Client: The target is an acyl carrier protein from Sphingomonas: MDIASRVRIIASREFSRHIDDVQPETKLVTFGIDYIDIACLAIELQDRLGIELSHAELERLEKPTATVADLIGMVERAKVMA

The starting antibody Fv, numbered sequentially along each chain, is: VH: EVKLHQSGAELVNPGASVKISCKAPGYTVTFLIAEWVKQRPGHGLEWIGEINLIKGRTNYNEKFKDKATFTADTSSNTAYMQLSSLTSDDSAVYYCAKGWIVYWGQGTTVTVSS VL: DIELTQSPSSMYASLGERVTITCKASQDILEELNWFQQKPGKSPKTLIYHASELMDGVPSRFSGSGSGQDYSLIISSLEFEDMGIYYCLQGVQTPLTFGGGTKLELK

Modelled complex:
Amino acid sequence: MDIASRVRIIASREFSRHIDDVQPETKLVTFGIDYIDIACLAIELQDRLGIELSHAELERLEKPTATVADLIGMVERAKVMA
Amino acid sequence: EVKLHQSGAELVNPGASVKISCKAPGYTVTFLIAEWVKQRPGHGLEWIGEINLIKGRTNYNEKFKDKATFTADTSSNTAYMQLSSLTSDDSAVYYCAKGWIVYWGQGTTVTVSS
Amino acid sequence: DIELTQSPSSMYASLGERVTITCKASQDILEELNWFQQKPGKSPKTLIYHASELMDGVPSRFSGSGSGQDYSLIISSLEFEDMGIYYCLQGVQTPLTFGGGTKLELK
Repeated sequence: MDIASRVRIIASREFSRHIDDVQPETKLVTFGIDYIDIACLAIELQDRLGIELSHAELERLEKPTATVADLIGMVERAKVMA
Repeated sequence: EVKLHQSGAELVNPGASVKISCKAPGYTVTFLIAEWVKQRPGHGLEWIGEINLIKGRTNYNEKFKDKATFTADTSSNTAYMQLSSLTSDDSAVYYCAKGWIVYWGQGTTVTVSS
Repeated sequence: DIELTQSPSSMYASLGERVTITCKASQDILEELNWFQQKPGKSPKTLIYHASELMDGVPSRFSGSGSGQDYSLIISSLEFEDMGIYYCLQGVQTPLTFGGGTKLELK
């Protein structure tokens, strides 16, 4: 299974968006989400993918320029670190 | 094993409402998203919708948006579904689930009397 | 909505037989598919998630495979306790949808 595809599915479900609207270039701010939404997403990513995410990584996602590609990169780094 | 505990069976009159609870053990299990499913003989399984217990954000199957209302109590790890304006079509077994419908509750039978 | 079509709707099989149940999706579901078993009067029990990942405590005779639109549940050697109804479920897009079920009975 492709990590990028799993991350996109988890984000689409967490943010209640169609999977086609959750592309690597999509900015997270377009989902109209706050830091609590990011925390909820982190819980789902950790639970479904069996990874641990650092506070520093999660803080990077709060930037207005953060994209779905940034989510994918964060997850890929967390899997390699294991 | 993760066990979701649902409230007991309900026998109700047409036009009434019923509220079903679904509780996860509070000591080790994250209950972030609760899913609700309806099962009737001959009609298969139907997803009613889901609620994020932390944000209170709901997503309803369009078929059920005027029938079901979700609420939650995060401090007790409990999700609730209220069914309103009950008719015989609402007689069914209702399940809650978590983990994107990986862990199932035991089911709650609702019977709407005639 | 994503439609899941299970085949067969019912079947008879003998103890020790290899059983294959299929689930066909109306579009690519990216392997976000669960298989679960339901016995009469009981709640569903998930056997497989992510198309091929076996739940803890589920016998190794159960396996799942597939990708895209085509998925299979396989029981390598049927046992008496495997009788019941098997369902697939897609979790890629809401509304979440279920297959119609496959009733497995002992021949």

Consultant: All structures and effects here come from prediction, not measurement, and real binding may differ.

Client: The first step is H:R57Y/L:E31D/L:H50F/L:V92L, with H: and L: marking the antibody's heavy and light chains. What happens?

Consultant: It is predicted to weaken binding. H:Arg57 in CDR-H2 formed salt bridges with the target's Glu14 and Asp37, which neutral tyrosine cannot keep. L:Phe50 lacks histidine's hydrogen bonds to target Arg6 and Arg48. Either loss could contribute.

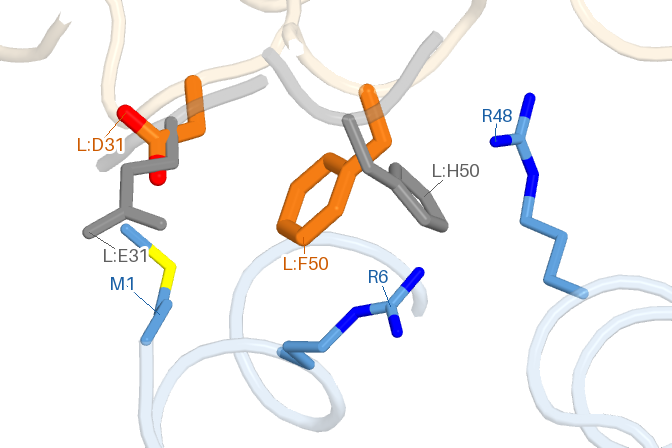
L:H50F and L:E31D near target Met1, Arg6 and Arg48, with old side chains gray, new ones orange and target residues blue. Dashes in these pictures mark polar contacts in a single prediction; the text goes by what most predictions agree on, which may be fewer bonds.

Client: What about H:E50S/H:W100K/L:V92Y/L:L96T?

Consultant: A large predicted loss, with no reliable placement on the target. H:Glu50, H:Trp100 and L:Leu96 all met target Arg13. Removing an acid and adding lysine near that positive charge is plausibly unfavorable.

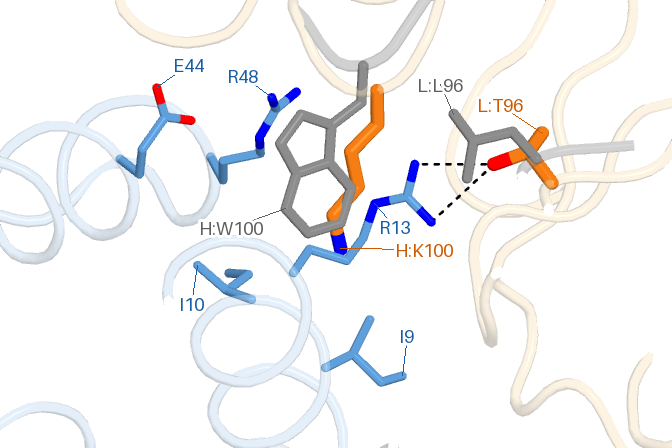
H:W100K and L:L96T with target Ile9, Ile10, Arg13, Glu44 and Arg48.

Client: And H:L32I/H:I33T/L:E31L/L:G91I?

Consultant: These are predicted to be tolerated, without gain, so the starting design remains the running best. In CDR-H1, H:Ile32 keeps leucine's packing against target Cys40 and Ile43, though not Glu44. L:Ile91 retains glycine's hydrogen bond to target Arg13, which uses the backbone.

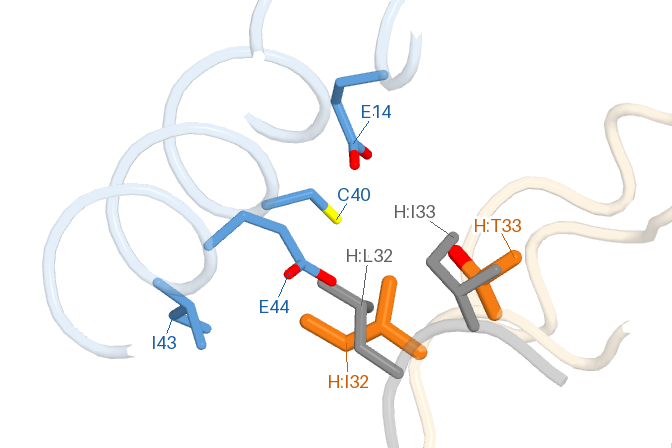
H:L32I and H:I33T with target Glu14, Cys40, Ile43 and Glu44.

Client: How does L:G91A do alone?

Consultant: Predicted binding is essentially unchanged. This CDR-L3 position again keeps its backbone bond to target Arg13, while a few contacts elsewhere disappear.

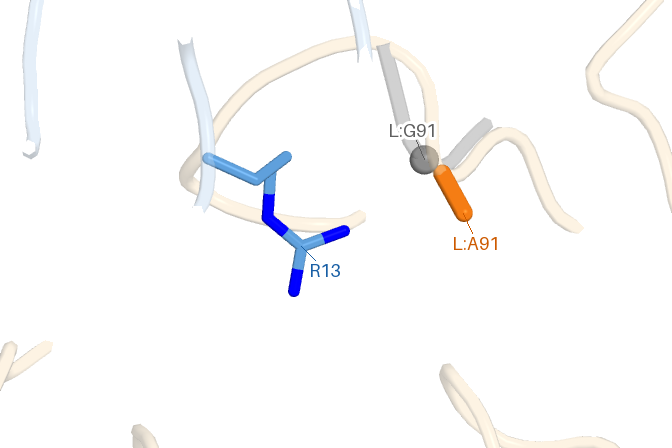
L:G91A beside target Arg13.

Client: What does H:I54V do?

Consultant: It is neutral in silico. Valine, one carbon smaller, still rests against target Cys40, so either hydrophobic side chain seems adequate in this part of CDR-H2.

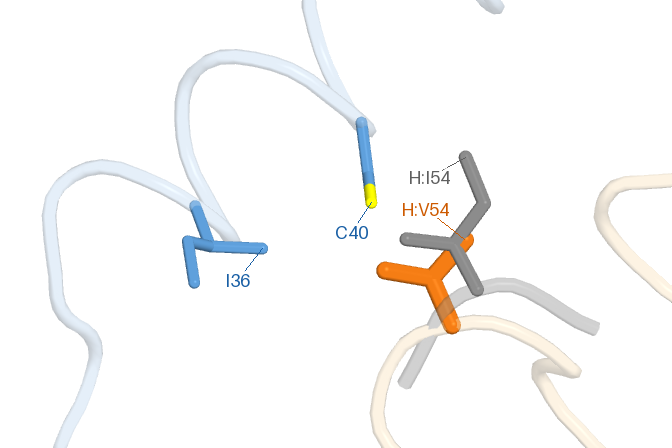
H:I54V with target Ile36 and Cys40.

Client: Next is H:L32W/H:R57F/L:G91E/L:L96A.

Consultant: The modelled interface deteriorates sharply, leaving no dependable pose. Tryptophan may crowd the target helix where H:Leu32 sat, and phenylalanine cannot form H:Arg57's salt bridges, but the four effects cannot be separated.

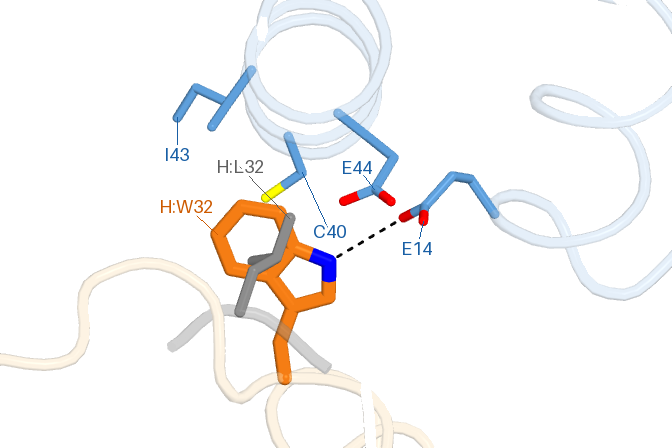
H:L32W with target Glu14, Cys40, Ile43 and Glu44.

Client: And H:W100Y, in CDR-H3?

Consultant: It is predicted to strengthen binding and becomes the running best. Tyrosine keeps tryptophan's packing against target Ile10, Arg13 and Arg48, giving up Ile9 and a hydrogen bond to Glu44. L:Leu30 gains a backbone bond to target Arg6. Perhaps the smaller ring lets neighboring loops settle better.

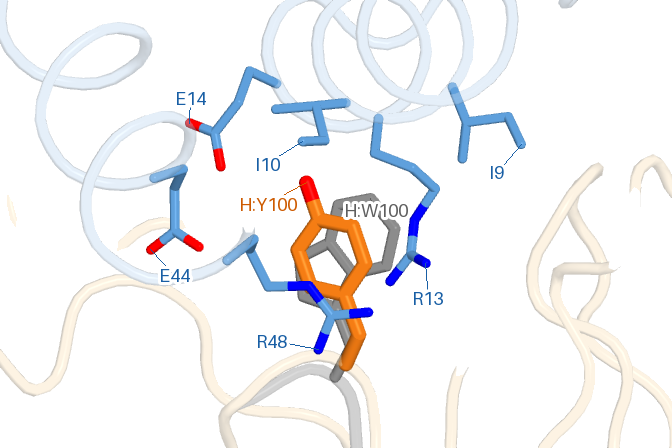
H:W100Y with target Ile9, Ile10, Arg13, Glu14, Glu44 and Arg48.

Client: What if L:E31D is added, in CDR-L1?

Consultant: A predicted gain, and it carries forward. Both acids only graze target Arg6, so the contacts do not explain why the shorter one does better.

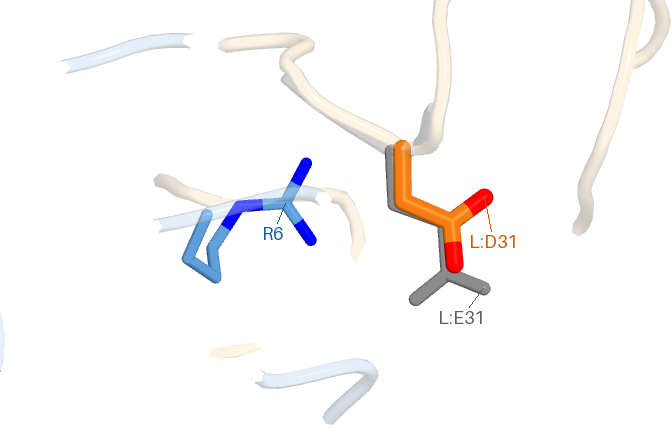
L:E31D near target Arg6.

Client: How does L:G91A fare on this background?

Consultant: It underperforms badly in silico. Alanine makes a backbone hydrogen bond to target Arg13, which glycine now only brushes, so the contacts offer no reason. The same mutation was neutral earlier, suggesting that its surroundings matter.

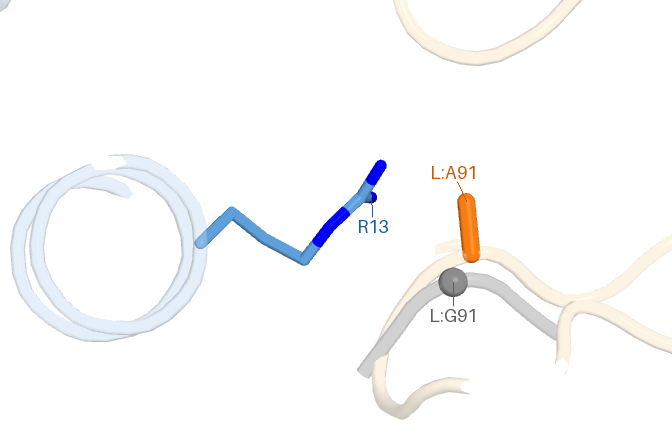
L:G91A next to target Arg13.

Client: What about H:V29I/H:I33V/H:E50P/H:Y100R?

Consultant: They are predicted to be very damaging, and no trustworthy complex emerges. Proline removes H:Glu50's salt bridge to target Arg13, while H:Arg100 puts positive charge where tyrosine lay against two target arginines. Both are plausible causes.

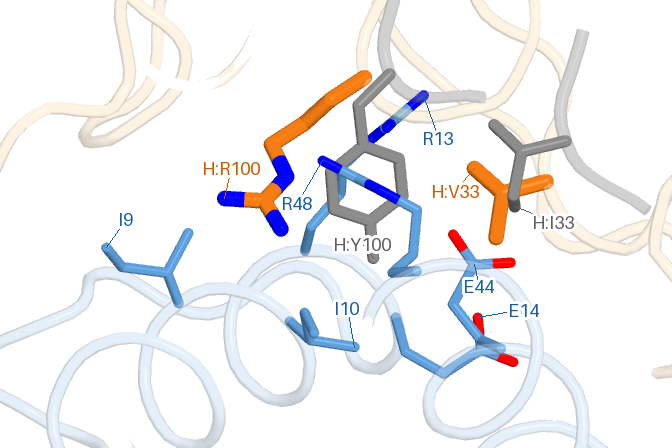
H:Y100R and H:I33V with target Ile9, Ile10, Arg13, Glu14, Glu44 and Arg48.

Client: And H:V29L/H:N52H/L:G91A/L:T94V?

Consultant: The modelled interface improves, and all four join the running best. H:Asn52 was only skimming target Glu14 and Cys40; histidine hydrogen-bonds to the first and lays its ring against the second. Nearby H:Lys55 trades its salt bridge with target Asp34 for one with Glu14. L:Ala91 bonds to target Arg13 through its backbone, while H:Leu29 and L:Val94 make little contact. No single mutation can be credited.

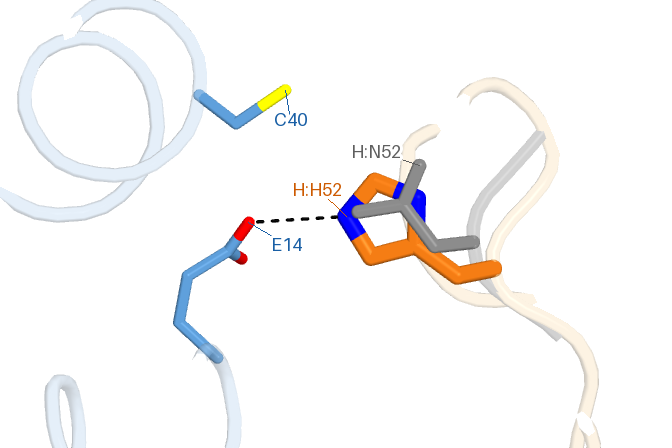
H:N52H with target Glu14 and Cys40.

Client: What does H:L32Y do?

Consultant: It is predicted to weaken binding greatly. Leucine fitted against target Cys40, Ile43 and Glu44, whereas tyrosine keeps only Ile43, and H:Lys55 also loses Cys40. The ring is probably too bulky for this helix face.

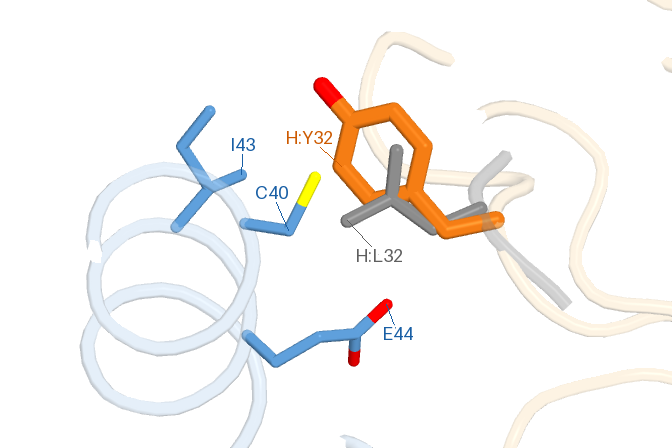
H:L32Y with target Cys40, Ile43 and Glu44.

Client: And next door, H:I33R?

Consultant: The predicted loss is large. Isoleucine had little contact; arginine gains a salt bridge to target Glu14 and a hydrogen bond to Arg13's backbone, but sits near Arg13's positive charge. H:Lys55 also loses Glu14. Repulsion and competition may outweigh the new bonds.

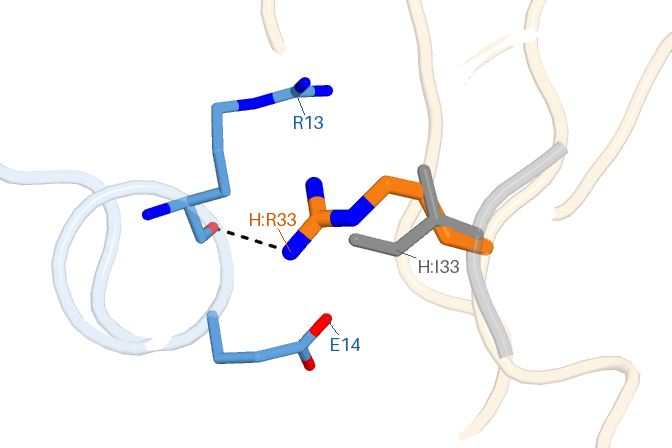
H:I33R with target Arg13 and Glu14.

Client: How about H:E50G/H:R57G/L:D31R/L:V92I?

Consultant: That set falls far behind in silico. The glycines give up H:Glu50's salt bridge to target Arg13 and H:Arg57's hydrogen bonds to the target backbone. L:Arg31 pairs with target Asp2, but L:Glu32 loses its bridge to Arg6. L:Ile92 preserves valine's packing on target Ile9 and Ile19.

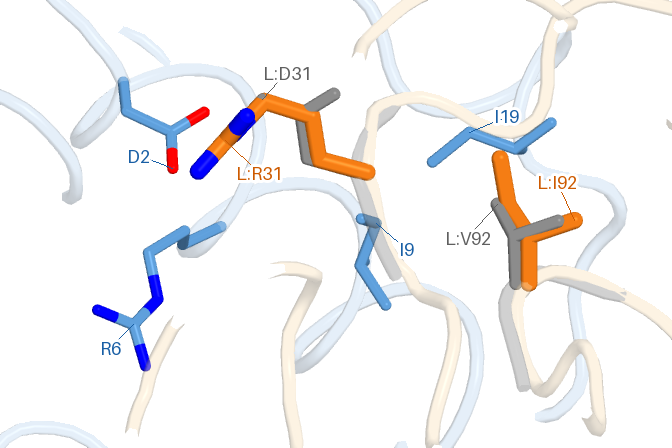
L:V92I and L:D31R with target Asp2, Arg6, Ile9 and Ile19.

Client: And H:H52N/H:Y100W/L:D31E/L:E32S?

Consultant: The modelled interface deteriorates markedly. Three mutations restore starting residues, with H:Asn52 losing histidine's packing on target Cys40. The fourth removes L:Glu32's salt bridges to target Arg6 and Arg48, which short, neutral serine cannot replace. Its share of the loss is unknown.

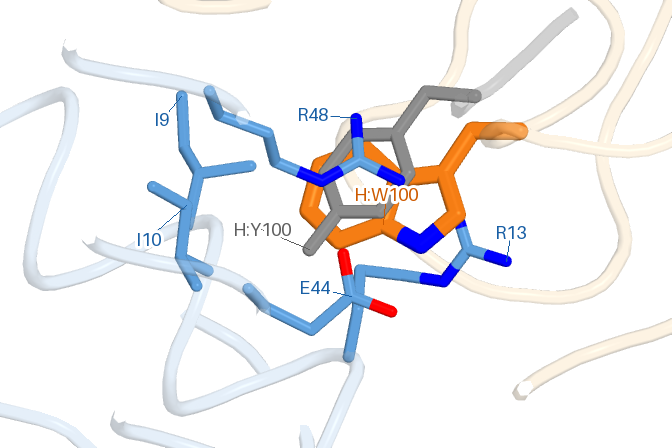
H:Y100W with target Ile9, Ile10, Arg13, Glu44 and Arg48.

Client: Which design is best overall?

Consultant: The one carrying H:V29L/H:N52H/H:W100Y/L:E31D/L:G91A/L:T94V, which far outperforms the start in silico and has a confidently modelled interface: VH: EVKLHQSGAELVNPGASVKISCKAPGYTLTFLIAEWVKQRPGHGLEWIGEIHLIKGRTNYNEKFKDKATFTADTSSNTAYMQLSSLTSDDSAVYYCAKGYIVYWGQGTTVTVSS VL: DIELTQSPSSMYASLGERVTITCKASQDILDELNWFQQKPGKSPKTLIYHASELMDGVPSRFSGSGSGQDYSLIISSLEFEDMGIYYCLQAVQVPLTFGGGTKLELK

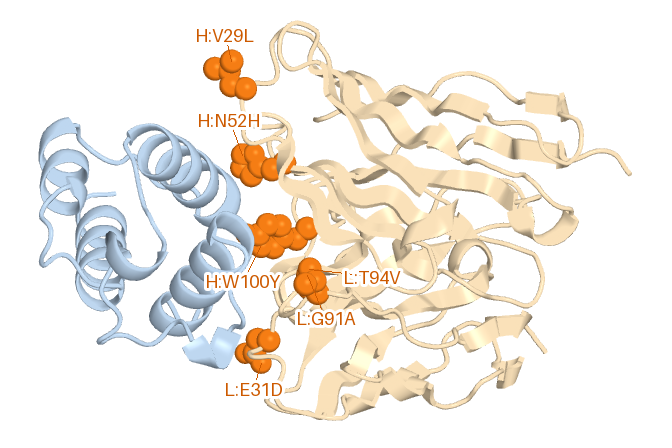
The final complex, target pale blue and binder pale orange, with side chains that differ from the start as orange spheres.

Client: So what does this target want from a binder?

Consultant: The predictions favor acids facing its arginines: H:Glu35 and H:Glu50 at Arg13, and L:Glu32 at Arg6 and Arg48. They prefer tyrosine to tryptophan at H:100, against target Ile10, Arg13 and Arg48, and aspartate to glutamate at L:31. Around target Glu14 and Asp37, the best design offers hydrogen-bond donors and positive charge through H:His52, H:Lys55 and H:Arg57. Medium-sized aliphatic side chains suit H:32 and H:54, against target Cys40, and L:30 and L:92, against target Ile9 and Ile19.

The predictions disfavor a bulky ring at H:32 and added positive charge near target Arg13. Replacing H:Glu50 or H:Arg57 looks risky, though both were only changed alongside other mutations. Alanine at L:91 needs judging in context.